User: The target is UPF0102 protein Dfer_3709 from Spirosomataceae: MSQANDLGRWGETTAASFLAEKGFKIIARNYRNWQSEIDLIAAKDDMLIFIEVKTRTGMAFGMPEEFVNVTKARLIMRAAEQYIFDVDWENDVRFDIISILVLPDGSTDIRHIEDAFSR

The starting binder is a nanobody: QVQLVESGGGLVQAGDSLRLSCAASGRTSSLSAMGWFRQALGKEREFVAVILQLGGITYYTDSVKGRFTISRDNAKNTVYLQMNSLKPEDTAVYYCARGSRISKSKMRKENGYSYWGQGTQVTVSS

A model of the two together, with the target as the first chain:
Amino acid sequence: MSQANDLGRWGETTAASFLAEKGFKIIARNYRNWQSEIDLIAAKDDMLIFIEVKTRTGMAFGMPEEFVNVTKARLIMRAAEQYIFDVDWENDVRFDIISILVLPDGSTDIRHIEDAFSR
Amino acid sequence: QVQLVESGGGLVQAGDSLRLSCAASGRTSSLSAMGWFRQALGKEREFVAVILQLGGITYYTDSVKGRFTISRDNAKNTVYLQMNSLKPEDTAVYYCARGSRISKSKMRKENGYSYWGQGTQVTVSS
């Protein structure tokens, strides 16, 4: 079992707990559809939120564009569209990023970037 | 105010192809859908195809699968219906339609769509 897989699962669990503390209901984890995956799906106040979780350890590399690239964003939106369609969701949706940086002292810096795919 | 203008209809022979265009004006939502319906003389308007605007997922009525392809050009706010291997049974007025939010239960139904074009005639002779 690779260290990357363990970190990813830990990060997703950490993001889910963070969202739950903010009043979100966690609907699904690791939703897979066709050729893409959504890390978390959550809901609050008639809004459905599709979340990409990014987890890194150590020093930040100074790459502020480490958000979801266009190709991955389109794959995530396609998977979300299938989910929205399948559950007959008719209210608002949003695409968010939760970025988790594990610092050298073991502490974490969690950023919740709302509406991260919006132009 | 959303306006839809279809174009590309015409008279063709069986086996031919046509490409319909639907230019939309006005604001669009990422959750909207653009669809094509058709109405043959003396019949009810029926669902043909839909493209969902968020991820581009498409659905088709069974009689056109493999022959028709719906696609979009978001920069031009335009949706296309490529119709290949046309049959006389495809003869109809084709309507472009837009729904602000299309669910699985409503996508094949007229009442799922709030805006309609004026239609373009497609006639396929044998």

How does it sit on the target?

Advisor: All structures and outcomes here are computed predictions, plausible but not verified by measurement. Numbering runs sequentially along each chain, not by an antibody scheme.

Two binder loops grip a target helix and the loop after it. In CDR2, Leu54 rests against target Met77, Glu81 and Phe95, while the backbone from Leu54 to Ile57 hydrogen-bonds to Glu81. Binder Leu52, Tyr59, Lys104 and Met107 surround target Phe85. In CDR3, Arg101 forms a salt bridge with target Asp92, and the backbone of Lys104 and Ser105 bonds to target Asp88.

User: What do L54S and S105L do?

Advisor: Predicted binding is reduced. The model cannot place this candidate reliably, so its contacts are unknown. Serine may be too small and polar to cover target Met77 and Phe95 as Leu54 does, though the leucine introduced near target Asp88 could also matter.

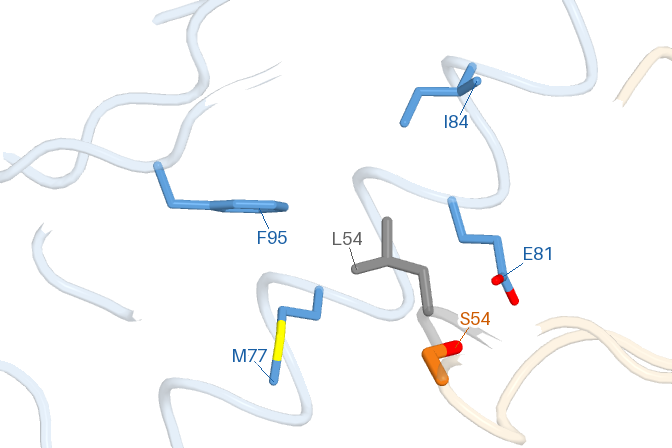
L54S, laid onto the earlier pose, near target Met77, Glu81 and Phe95, with the old side chain gray, the new orange and target residues blue. Here and below, any dashes link polar atoms that lie close in one sampled model; the discussion ignores those that don't recur across predictions.

User: And L52I, L54A and S105T?

Advisor: The calculation strongly disfavors them, and no dependable pose emerges. Alanine shortens the nonpolar side chain at 54. Isoleucine and threonine branch close to the backbone, which might disturb the fit at target Phe85 and Asp88, respectively.

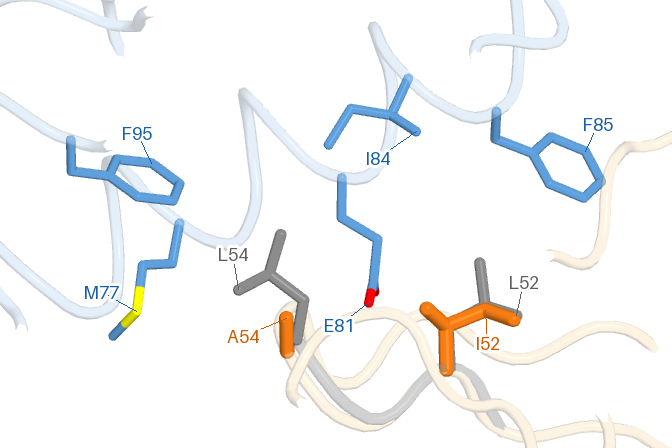
L54A and L52I, laid onto the earlier pose, near target Met77, Glu81 and Phe85.

User: What about G56S with K106P?

Advisor: Predicted affinity is much lower, and the placement is uncertain. Binder Gly56 normally bonds to target Glu81 through its backbone, while Lys106 only grazes target Glu90. Removing glycine and adding proline both restrict the backbone, so loop shape may be the problem.

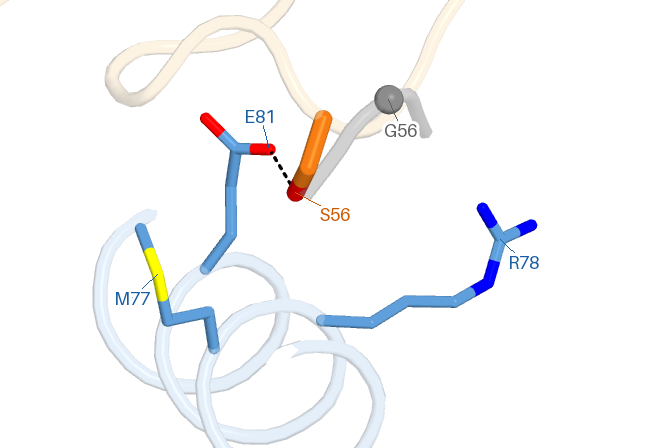
G56S beside target Met77, Arg78 and Glu81.

User: How do S29D and K104R fare?

Advisor: Predicted binding is improved, and this becomes the working design. Arg104 keeps lysine's contacts with target Phe85 and Asp88, adding a backbone hydrogen bond with Phe85 and a salt bridge with Asp86. Arginine's broad charged group plausibly suits this acidic helix end. Position 29 has no stable contact before or after, but neighboring Ser30 now meets target Met77, so either mutation may contribute.

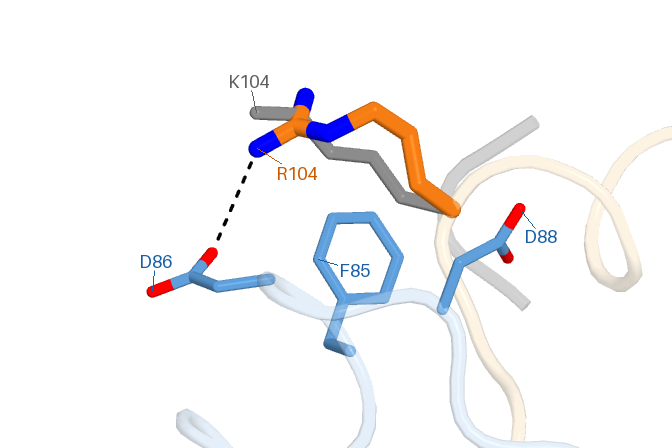
K104R with target Phe85, Asp86 and Asp88.

User: From there, what about S103G, R104W and S105D?

Advisor: By the model, this candidate is far less likely to bind, and its pose is unresolved. All three original residues hydrogen-bond to target Asp88. Tryptophan cannot keep the salt bridge to target Asp86, and Asp105 probably faces repulsion from target Asp88 and Glu90.

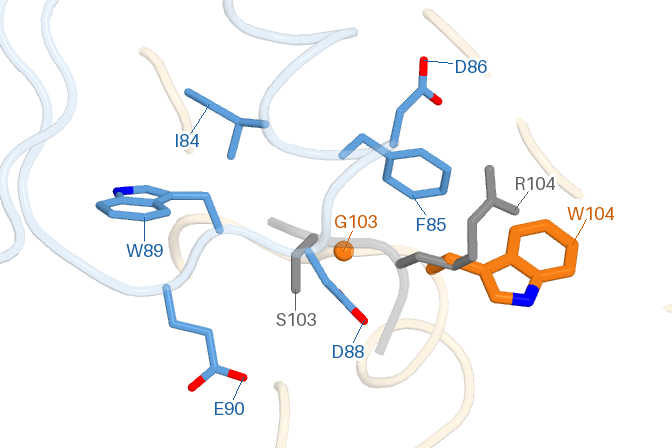
R104W and S103G near target Phe85, Asp86, Asp88 and Glu90.

User: What happens with L31M, Q53K and R101G?

Advisor: Predicted binding is sharply reduced. Met31 retains leucine's contacts with target Glu81 and Phe95, but Lys53 loses the backbone bond to Glu81, and Gly101 gives up target Asp92 and Val93. Binder Arg104 also loses its salt bridge. The missing polar anchors are a likely cause.

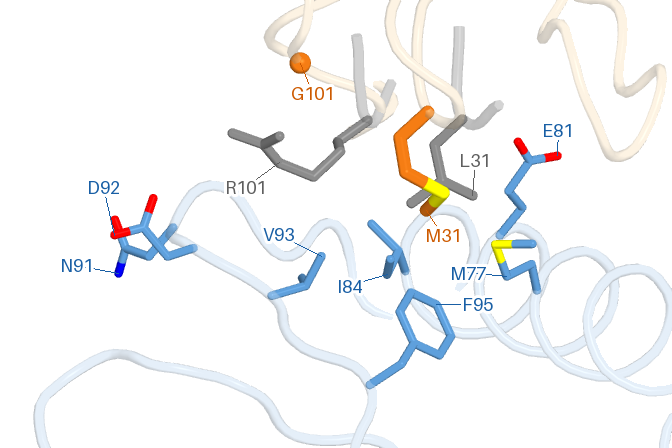
L31M and R101G with target Glu81, Asp92, Val93 and Phe95.

User: And I102L with K109R?

Advisor: Predicted binding is essentially unchanged, so neither is carried forward. Leu102, like isoleucine, only brushes the helix. Arg109 gains a salt bridge to target Glu90 while Arg104 loses its own to target Asp86, perhaps an even trade.

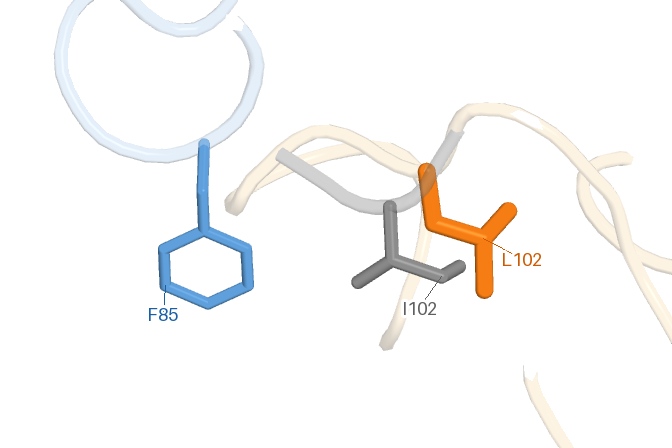
I102L beside target Phe85.

User: What do S100R, I102L and M107L give?

Advisor: Predicted affinity is much higher, and all three join the working design. Leu102 now lies against target Glu81 and Ile84, and Leu107 keeps methionine's contact with target Phe85. In CDR1, Leu31 reaches target Met77, and Ser30 gains a backbone bond with target Arg119.

A closer overall fit may explain this, although I102L brings no gain when paired with K109R. Arg100, replacing a serine without stable contacts, sits near the likewise positive target Arg119, which explains no benefit.

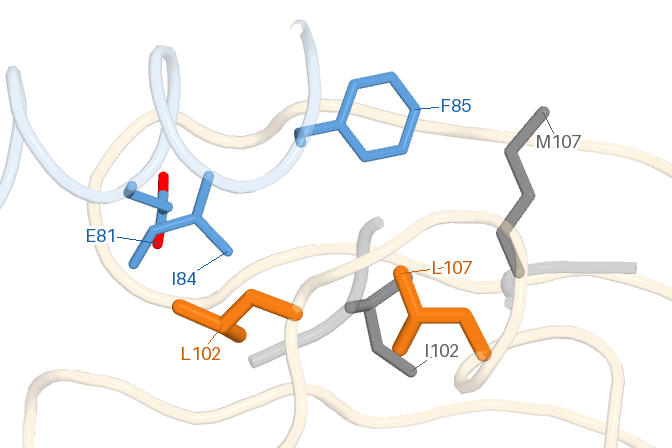
I102L and M107L with target Glu81, Ile84 and Phe85.

User: How about L31F and L102G?

Advisor: The pair is heavily disfavored by the calculation. Binder Leu31 touches target Met77, Glu81, Phe95 and Arg119, whereas phenylalanine keeps only Phe95. Gly102 has no side chain to press against target Ile84, and Ser30's bond to Arg119 disappears. Both mutations seem to loosen the packing.

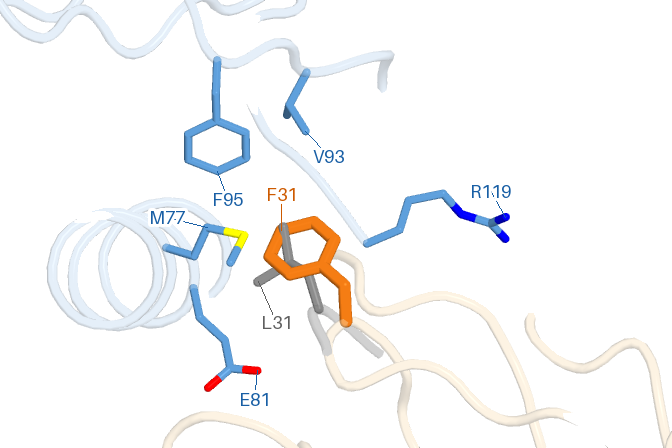
L31F among target Met77, Glu81, Phe95 and Arg119.

User: And L52F, L54S and L102F?

Advisor: The model finds binding far less likely and offers no trustworthy pose. All three leucines lie along the target helix. Rings at 52 and 102 may crowd it around Glu81, while serine would cover less of target Met77 and Arg78.

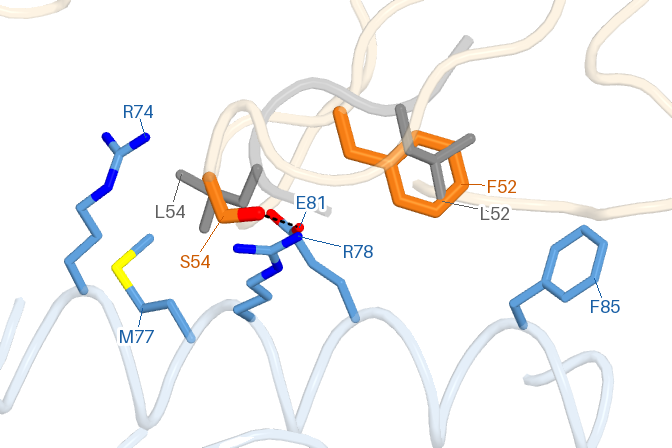
L54S and L52F near target Met77, Arg78, Glu81 and Phe85.

User: What about G56F with R100K?

Advisor: Predicted affinity is far lower. Where glycine skims target Glu81, Phe56 reaches target Met77, Arg78 and Arg119, but the pose shifts. Binder Leu31 loses Met77 and Glu81, Ser30 loses its Arg119 bond, and Lys100 has no lasting partner. The ring appears to gain its contacts at CDR1's expense.

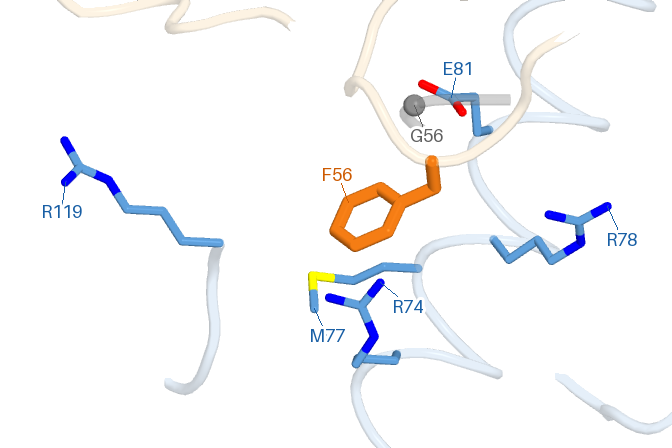
G56F, with the old binder laid onto the new pose, near target Met77, Arg78 and Arg119.

User: How do L31E and R100Q fare?

Advisor: Predicted binding is greatly reduced. Glu31 abandons leucine's contacts and only grazes target Val93, probably because a carboxylate suits neither the nonpolar patch nor nearby target Glu81. Gln100 makes no stable contact, and both Ser30's bond to target Arg119 and Arg101's salt bridge are lost.

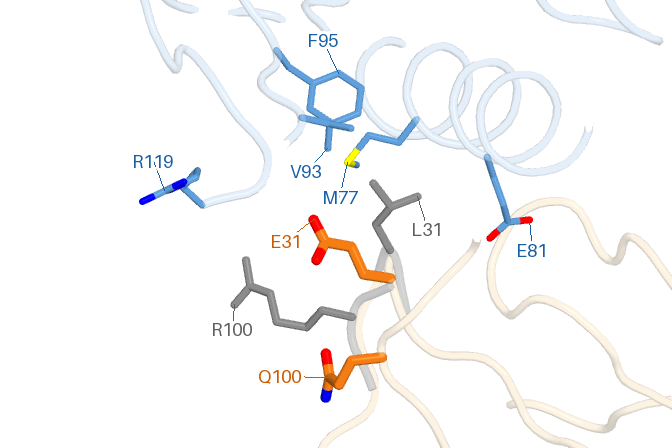
L31E and R100Q with target Met77, Glu81, Phe95 and Arg119.

User: What follows from D29N, L52T and L102N?

Advisor: The calculation strongly disfavors this candidate and leaves its position unsettled. Binder Asp29 has little contact to lose, so the likelier cause is placing polar residues where two leucines cover target Ile84 and Phe85.

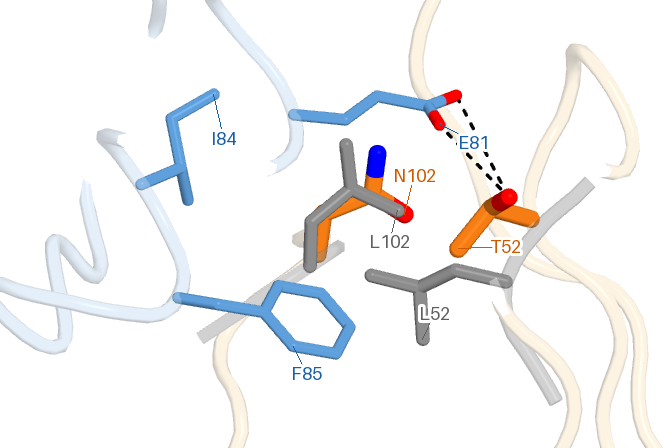
L102N and L52T beside target Glu81, Ile84 and Phe85.

User: And L54F, R100T and L107Y?

Advisor: They make binding much less likely, by the model. Phe54 extends leucine's packing to target Arg74 and Glu81, Tyr107 still meets target Phe85, and Thr100 has no steady partner. However, binder Leu52 loses Phe85, and Ser30 loses its bond to target Arg119. The larger rings may displace their neighbors.

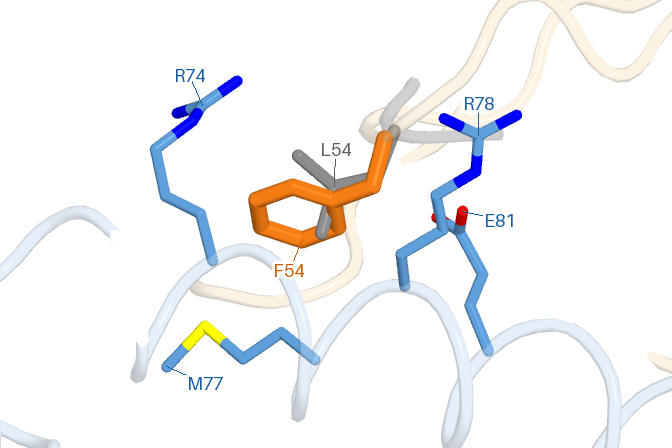
L54F with target Arg74, Met77, Arg78 and Glu81.

User: What about L54Y and S103G?

Advisor: Predicted affinity is lower. Tyr54 also reaches target Arg74, but Gly103 largely gives up serine's contacts with target Asp88, Trp89 and Glu90. Hydrogen bonds from binder Ser30 to Arg119 and Ser105 to Glu90 also vanish, and these losses may outweigh the ring's added reach.

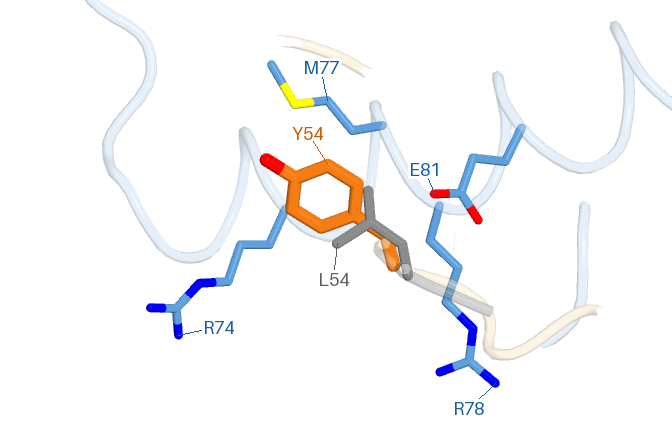
L54Y with target Arg74, Met77, Arg78 and Glu81.

User: Which design comes out best overall?

Advisor: The working design with S29D, S100R, I102L, K104R and M107L has a confidently modelled interface and much higher predicted affinity than the start.

Its sequence is: QVQLVESGGGLVQAGDSLRLSCAASGRTDSLSAMGWFRQALGKEREFVAVILQLGGITYYTDSVKGRFTISRDNAKNTVYLQMNSLKPEDTAVYYCARGRRLSRSKLRKENGYSYWGQGTQVTVSS

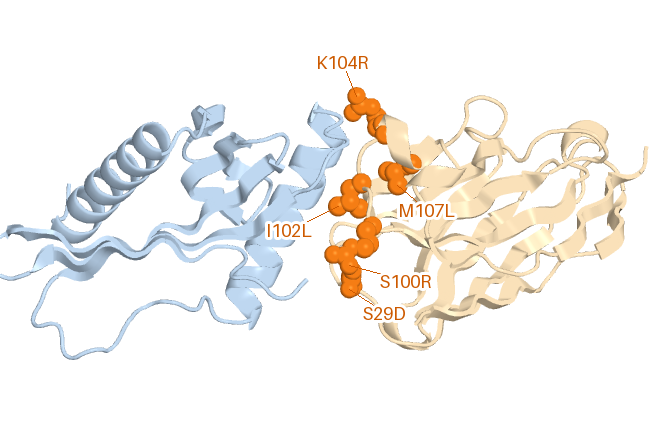
The final complex, with the target pale blue, the binder pale orange and side chains that differ from the start as orange spheres.

User: What does this target want from a binder?

Advisor: The predictions favor medium-sized nonpolar side chains along the target helix: leucines at binder positions 31 and 54 by Met77, at 102 by Ile84, and at 52 and 107 by Phe85, alongside binder Ile57 and Tyr59. They also favor a CDR2 backbone that can hydrogen-bond to target Glu81, with glycine kept at 56.

Along the target's acidic stretch from Asp86 to Asp92, they favor binder Arg101 and Arg104, with small polar serines at 103 and 105. Every candidate replacing binder Arg100 is disfavored too, though its contacts do not show why. Since the mutations come in groups, each individual preference is an inference.

The predictions argue against shrinking the leucines or making them polar, putting acidic residues at 31 or 105, and introducing proline at 106. They also discourage new aromatic rings, whose added contacts can come with losses elsewhere in the interface.